Researcher: The target is a tail assembly chaperone, or possibly one domain of it: MATTRTSKAAAQAEDAAEEAVDEVWLKLQTENHIPPIVIKAPGHDVLTLVEPTKDQIDAWRNAKDVEAGERALFGDQFDLVHEIFDNKPVHIWENFNVMYLKHMFGTTGDDDLKG
The starting nanobody, numbered sequentially rather than by an antibody scheme, is: QVQLQESGGGLVQAGGSLRLSCAASERLSSLFAVGWFRQGPGKEREFAAAIILIVDLTYYADSVKGRFTISRDNDKNTVYLQMNSLKPDDTAVYYCAATKRATLGSFRGEDDYDYWGQGTQVTVSS

In silico complex, binder last:
Amino acid sequence: MATTRTSKAAAQAEDAAEEAVDEVWLKLQTENHIPPIVIKAPGHDVLTLVEPTKDQIDAWRNAKDVEAGERALFGDQFDLVHEIFDNKPVHIWENFNVMYLKHMFGTTGDDDLKG
Amino acid sequence: QVQLQESGGGLVQAGGSLRLSCAASERLSSLFAVGWFRQGPGKEREFAAAIILIVDLTYYADSVKGRFTISRDNDKNTVYLQMNSLKPDDTAVYYCAATKRATLGSFRGEDDYDYWGQGTQVTVSS
């Protein structure tokens, strides 16, 4: 049955057209965009940490131990984070944690919201 | 070693308010996070609130959400716990805790904190 190839092409065209028309959804996706953190450590795959979803933030806020919180934030990159950082001097790990927090949760132009 | 001194505890009627202070012996910028824990009569010590200082992210136990607010004053090296709408179940010794370890995982556990104050008693009468 050859309908799969024809259906796929029609579905892709319809998705593209719908996406081009949905101005409200596009605006929500692009305003205040937080770009991924990309780390190219020698001898390792490229580490890419995307902005956590609302569900990941909720899980992180409620995490009962360090591993659960890190898994919530890093998702499928969790193993790679630890592959890269676990055998490095501890200040590198701490610098990474600070950078992550500031990048994902810092505010534009002022990390000291209530001083 | 960081020294922490709590103050502001006392006796208050149910529905009242108190503000606890946690004065640190170092600048708050040298600390990563500060937490408040409490231990009621016959209970184990439990998490109440925390703040990650570099981004002002705050965390609360479900039992205190909406009633307690954690804040800080960098000039005074002090973190505050504003406690509103107090209930008899809030009666406890309140402990301030701090850590310098930059971490992302969890801030609710006692083992997440390295420095502890002596505690201040809060008593809420019915």
């Amino acid at each position: 049955m050859a309908t799969t190839r024809t259906s796929k092409a029609a579905a892709q065209a319809e998705d593209a057209a719908e996406e081009a028309v949905d101005e409200v959804w596009l605006k929500l996706q692009t305003e205040n965009h937080i770009p991924p953190i990309v780390i190219k450590a020698p001898g390792h795959d490229v580490l890419t940490l995307v902005e956590p979803t609302k569900d990941q933030i909720d899980a992180w806020r409620n995490a009962k131990d360090v591993e659960a919180g890190e898994r919530a934030l890093f998702g499928d990159q969790f193993d790679l984070v630890h592959e890269i950082f676990d055998n490095k001097p501890v200040h590198i790990w701490e610098n990474f944690n600070v950078m992550y927090l500031k990048h994902m949760f810092g505010t534009t132009g002022d990390d000291d919201l209530k001083g | 070693q960081v020294q922490l001194q709590e103050s502001g505890g006392g006796l208050v009627q149910a529905g009242g308010s108190l503000r606890l202070s946690c004065a640190a012996s170092e600048r708050l910028s040298s600390l990563f996070a500060v937490g408040w824990f409490r231990q009621g009569p016959g209970k184990e010590r439990e998490f109440a609130a925390a703040i990650i200082l570099i981004v002002d992210l705050t965390y609360y136990a479900d039992s205190v959400k909406g009633r307690f607010t954690i804040s800080r004053d960098n000039d005074k090296n002090t973190v505050y716990l504003q406690m509103n709408s107090l209930k008899p179940d809030d009666t406890a010794v309140y402990y301030c805790a701090a850590t310098k370890r930059a971490t992302l995982g969890s801030f609710r556990g006692e083992d997440d904190y390295d420095y502890w104050g002596q505690g201040t008693q809060v008593t809420v009468s019915s």
Where do they meet?

Modeller: The nanobody's CDR2 and CDR3 loops do most of the binding in the model, on a largely helical site that includes target Trp60, Leu101 and Phe105. All structures and binding changes here are computed, and none is confirmed by measurement.

Researcher: Each round mutates the incumbent, the best binder so far. What does Ile54→Leu/Leu104→His/Arg108→Gln do?

Modeller: It is predicted to bind much more weakly, with no reliable pose. Leu104, in CDR3, normally nestles among target Leu73, Phe74, Asn97, Tyr100 and Leu101. Polar histidine probably suits that mostly greasy pocket badly, though the other mutations may contribute.

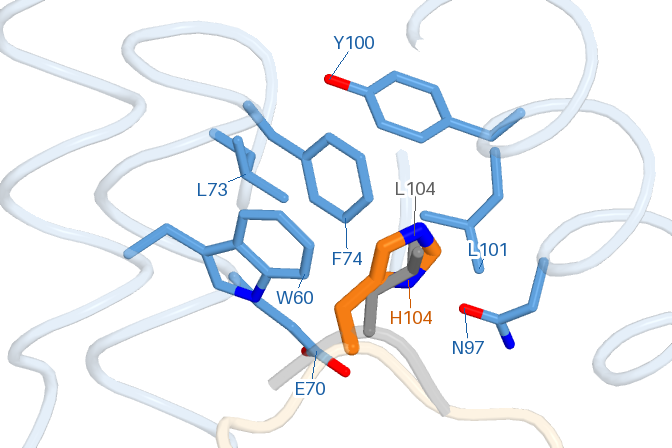
Leu104→His near target Phe74 and Tyr100, with the old side chain gray, the new orange and target residues blue. These views use one predicted model apiece and draw its polar contacts as dashes; the text goes by what most predictions agree on, which may be fewer bonds.

Researcher: And Ile54→Val/Ala102→His/Gly105→Lys?

Modeller: The predicted effect is negative, and the pose becomes uncertain. In CDR3, Ala102 rests against target Glu94 and Gly105 skims the stretch from Trp60 to Glu70. Larger side chains may not fit there.

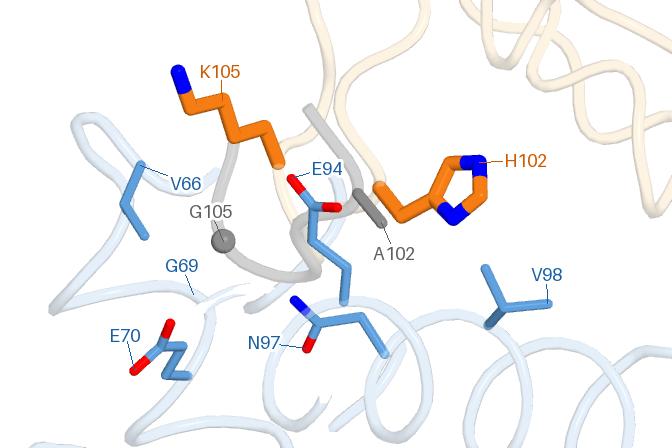
Ala102→His/Gly105→Lys with target Val66, Glu70 and Glu94.

Researcher: What about Ser106→Asn/Phe107→Asp, further along CDR3?

Modeller: That is predicted to be neutral. Asparagine keeps serine's hydrogen bond to the target's Ala63 backbone and also reaches Trp60's, while binder Lys65 bonds to target Asn62. Lost packing on target Arg61 and Leu73 may offset this.

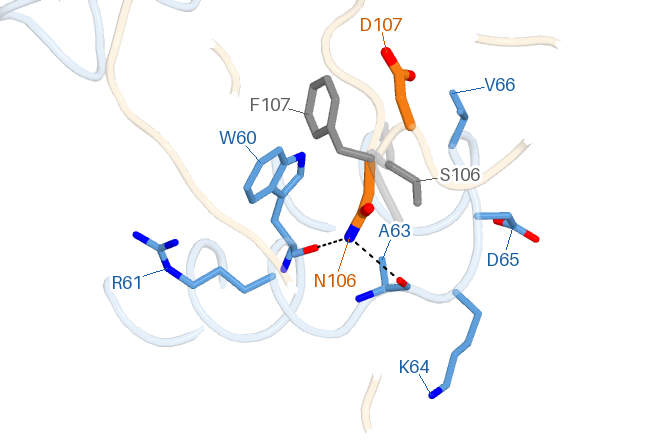
Ser106→Asn/Phe107→Asp with target Trp60, Ala63 and Val66.

Researcher: Leu57→Arg/Gly105→Leu?

Modeller: It is a far poorer predicted binder, with no dependable pose. Leu57, in CDR2, lies against target Trp60 and Phe105. Arginine would bring charge to that hydrophobic contact, and leucine at 105 may crowd the interface.

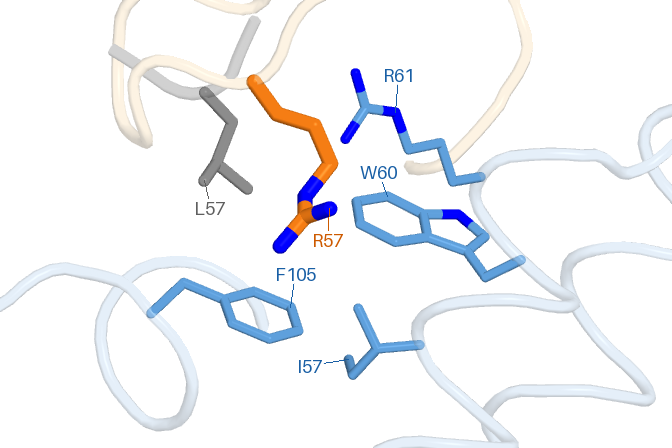
Leu57→Arg with target Trp60, Arg61 and Phe105.

Researcher: How does Ile54→Trp/Tyr59→Ser/Gly105→Gln fare?

Modeller: It is predicted to be harmful, leaving the placement unclear. In CDR2, Ile54 fits against target Val98, Leu101 and Lys102, where tryptophan may be too bulky. Serine cannot match Tyr59's coverage of target Trp60 and Arg61.

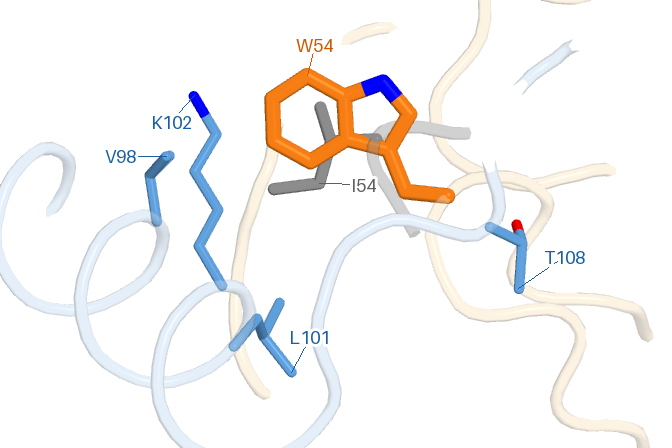
Ile54→Trp with target Val98, Leu101 and Lys102.

Researcher: And Asp56→Trp/Ala102→Trp/Leu104→Phe?

Modeller: The predicted effect is strongly negative, and no convincing pose emerges. Asp56, in CDR2, only grazes the target, so I suspect overcrowding at 102 and 104. Phenylalanine is hydrophobic, but the pocket may need leucine's shape.

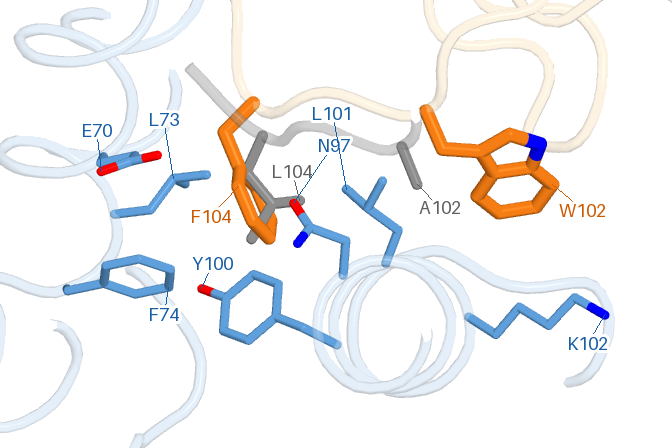
Leu104→Phe/Ala102→Trp with target Phe74, Asn97 and Leu101.

Researcher: Thr58→Tyr/Tyr59→Trp/Leu104→Glu?

Modeller: This is predicted to be highly deleterious, with the pose unresolved. Burying glutamate in Leu104's pocket would be costly, and the larger CDR2 residues beside target Arg61 could add strain.

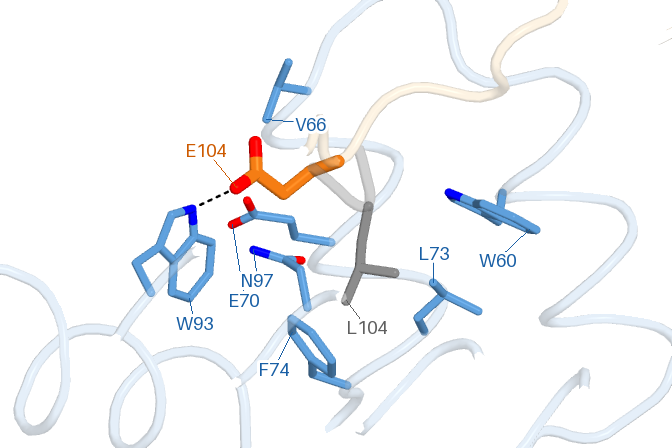
Leu104→Glu with target Trp60, Leu73 and Phe74.

Researcher: What happens with Asp56→Gly/Ser106→Gly?

Modeller: The pair is predicted to be harmless, though no improvement. Asp56 has little contact to lose. Gly106 gives up serine's bond to target Ala63 and its packing on Asp65, so these seem dispensable.

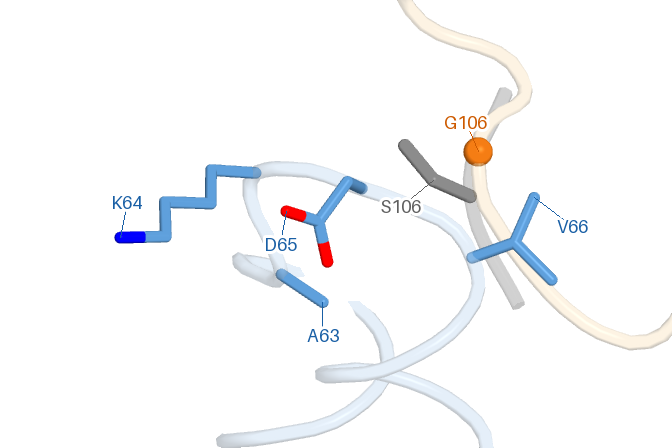
Ser106→Gly with target Ala63, Asp65 and Val66.

Researcher: Ile54→Lys/Gly105→Pro?

Modeller: It is predicted to bind far more weakly, and no trustworthy pose remains. Lysine would put a like charge beside target Lys102 where isoleucine packs, and proline may distort CDR3.

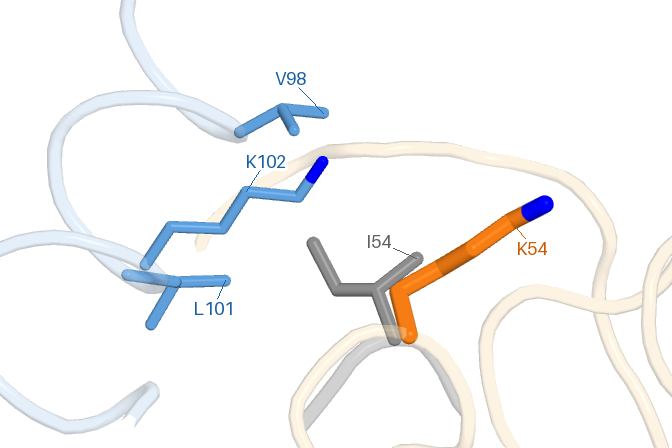
Ile54→Lys with target Val98, Leu101 and Lys102.

Researcher: And Gly109→Asn/Asp112→Gln, late in CDR3?

Modeller: This is a better predicted binder and becomes the incumbent. Asn109 gains a light touch on target Lys64, and Gln112 brushes Val66 as aspartate does. Removing a negative charge near target Asp65 may help, but the contacts explain little.

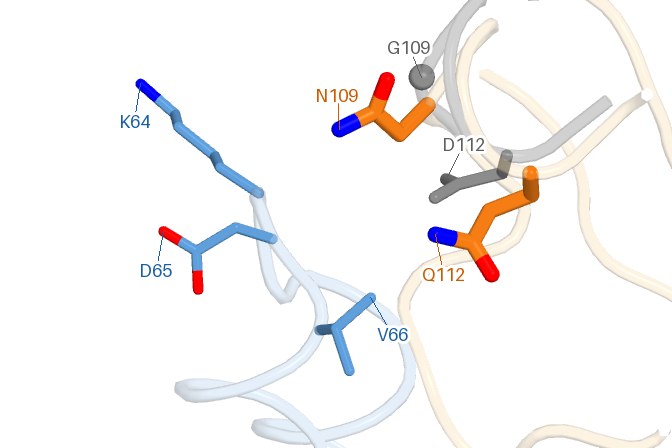
Asp112→Gln/Gly109→Asn with target Lys64, Asp65 and Val66.

Researcher: On that background, Tyr59→Arg/Leu104→Asn?

Modeller: It is predicted to be very harmful, with no credible pose. Arginine replaces a ring that lies against target Arg61, inviting repulsion, and asparagine probably fills the hydrophobic pocket poorly.

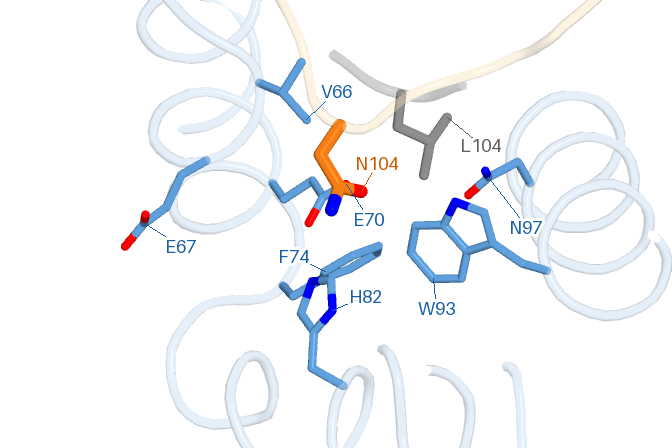
Leu104→Asn, overlaid on the earlier design's pose, with target Phe74 and Asn97.

Researcher: What does Asp56→Gly/Ser106→Gly do on this incumbent?

Modeller: Here it is predicted to be beneficial, and both mutations stay. The bond to target Ala63 again disappears, and binder Ile52 loses its packing on Trp60. The contacts don't account for the gain, but the pair's effect appears to depend on its background.

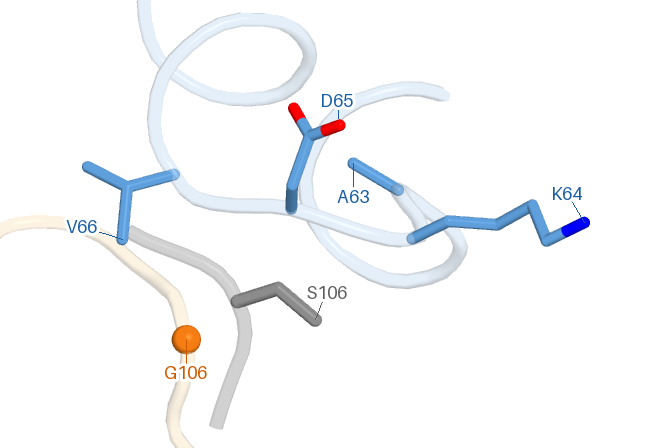
Ser106→Gly with target Ala63, Lys64 and Val66.

Researcher: Ile54→Leu/Arg101→Phe/Thr103→Pro?

Modeller: It is predicted to bind more weakly. In CDR3, Phe101 gains packing on target Trp93 and Glu94, and Pro103 on Val66. However, Ala102 leaves target Glu94, and Leu54 keeps Lys102 but loses Val98 and Leu101, suggesting that isoleucine's branching matters.

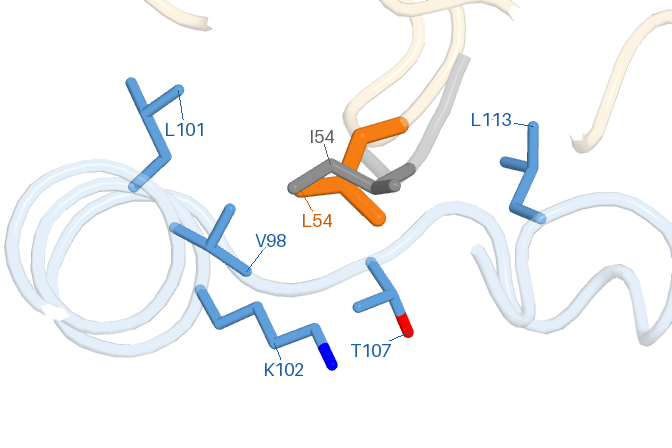
Ile54→Leu with target Val98, Leu101 and Lys102.

Researcher: And Ile52→Val/Gly56→Ser/Leu104→Asp?

Modeller: The predicted effect is sharply negative, with no settled pose. The two CDR2 positions make little contact in the incumbent, so the likeliest cause is a short, charged side chain in Leu104's pocket.

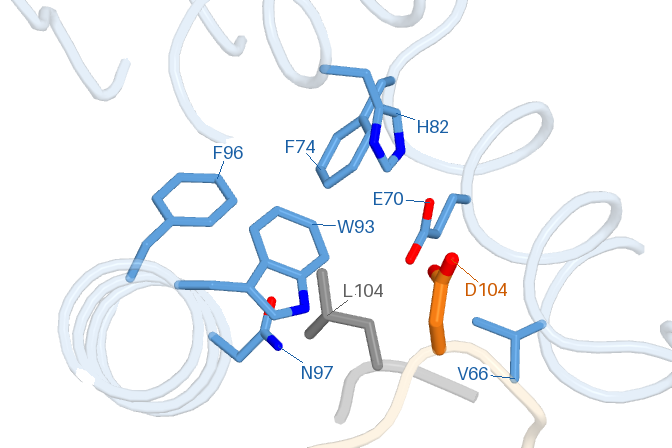
Leu104→Asp, overlaid on the earlier design's pose, with target Glu70 and Phe74.

Researcher: Thr58→Ser/Gly105→Leu/Arg108→Phe?

Modeller: It is a much poorer predicted binder. Ser58 keeps the backbone hydrogen bond that Thr58 now makes to target Arg61. Leu105 presses on target Trp60, Val66 and Gly69, while Phe108 trades arginine's bond to the Arg61 backbone for packing on Asp65. The pose shifts, perhaps to make room for the leucine.

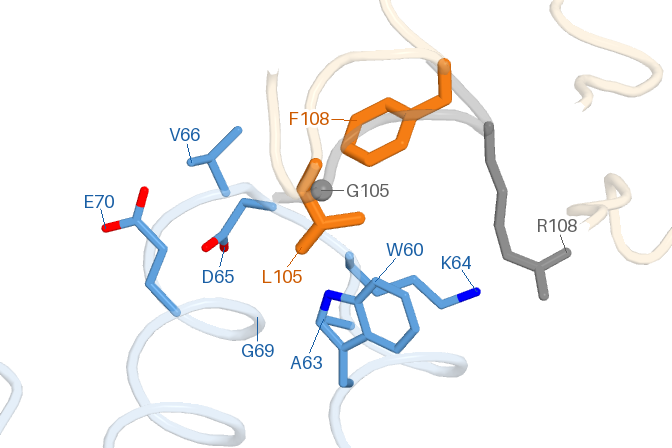
Gly105→Leu/Arg108→Phe with target Trp60, Asp65 and Val66.

Researcher: What about Leu57→Gln/Phe107→Met?

Modeller: That is predicted to be deleterious. Position 107 makes no lasting contact either way. Polar Gln57 keeps target Trp60 but loses Phe105, Thr58's bond goes, and binder Arg108 nears the like-charged target Lys64. New bonds to target Thr108 apparently don't compensate.

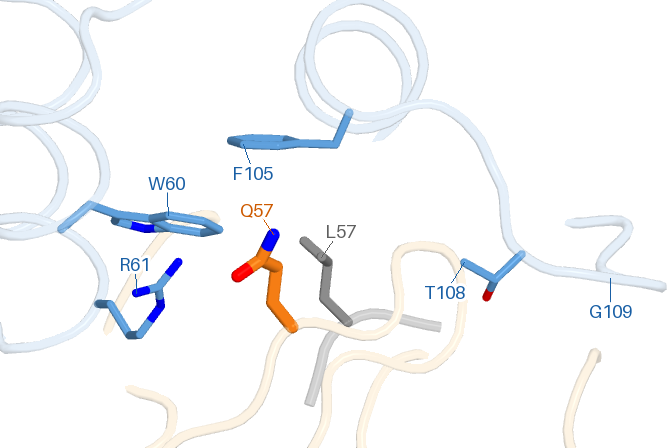
Leu57→Gln with target Trp60, Phe105 and Thr108.

Researcher: Leu31→Ile/Leu57→Val/Phe107→Arg?

Modeller: It is predicted to bind more tightly and becomes the incumbent. Val57, smaller but still hydrophobic, holds target Trp60 and Phe105. Binder Ile52 regains Trp60, Arg108 bonds to target Asn62, and Gln112 settles on Val66. Neither Ile31, in CDR1, nor Arg107 makes steady contact, and no single mutation can take the credit.

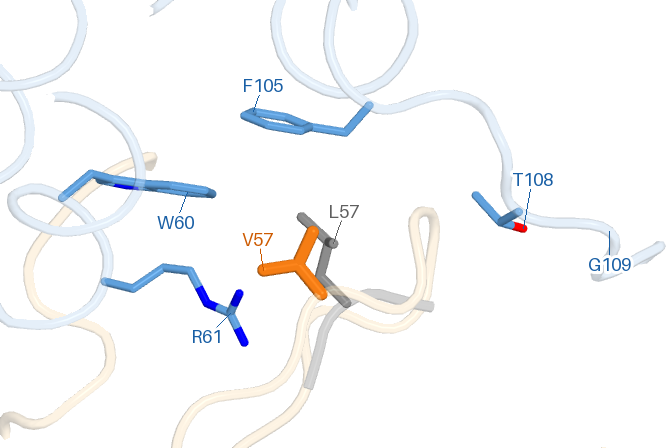
Leu57→Val with target Trp60, Arg61 and Phe105.

Researcher: And Thr58→Gly/Thr103→Gly?

Modeller: It is predicted to bind much more weakly. Position 58 loses its backbone bond to target Arg61, and the backbone bond to target Asn97 moves from Ala102 to Leu104. Glycine's flexibility may loosen loops that threonine helps hold in shape.

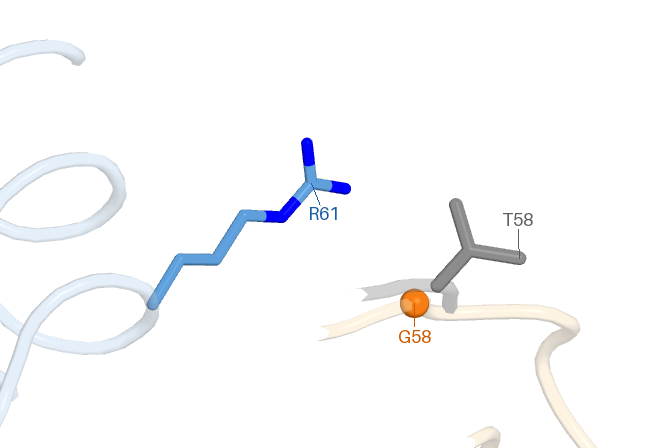
Thr58→Gly with target Arg61.

Researcher: Which design is best overall?

Modeller: The one carrying Leu31→Ile/Asp56→Gly/Leu57→Val/Ser106→Gly/Phe107→Arg/Gly109→Asn/Asp112→Gln. It is predicted to bind far more tightly than the start, with a moderately confident interface. Its sequence is: QVQLQESGGGLVQAGGSLRLSCAASERLSSIFAVGWFRQGPGKEREFAAAIILIVGVTYYADSVKGRFTISRDNDKNTVYLQMNSLKPDDTAVYYCAATKRATLGGRRNEDQYDYWGQGTQVTVSS

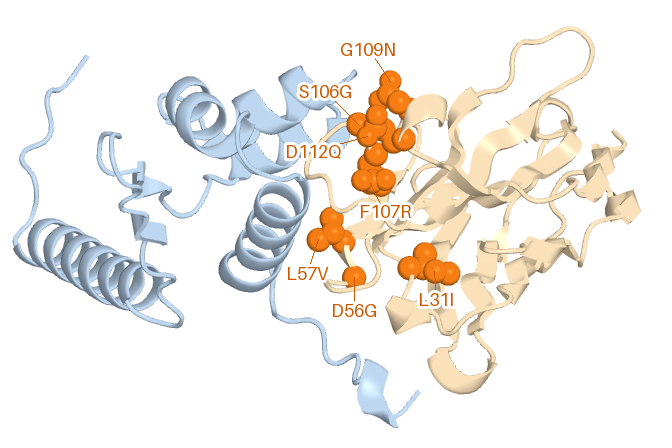
The final complex, target pale blue and binder pale orange, with side chains that differ from the start as orange spheres.

Researcher: So what does this target want?

Modeller: The predictions favor a hydrophobic core: binder Leu104 in the pocket around target Phe74 and Tyr100, Ile54 against Val98 and Leu101, and an aliphatic residue at 57 against Trp60 and Phe105. Binder Phe32, Ile52, Val55 and Tyr59 extend that surface. Around it, they favor hydrogen bonds from binder Thr58 to target Arg61, Ala102 to Asn97, Arg108 to Arg61 and Asn62, and Asn109 to Lys64.

Binder positions 56, 106 and 107 tolerate change. The predictions argue against polar or charged residues at 54, 57 and 104, bulk at 102 and 105, and glycines at 58 and 103. Those mutations always come with others, so each individual role remains an inference.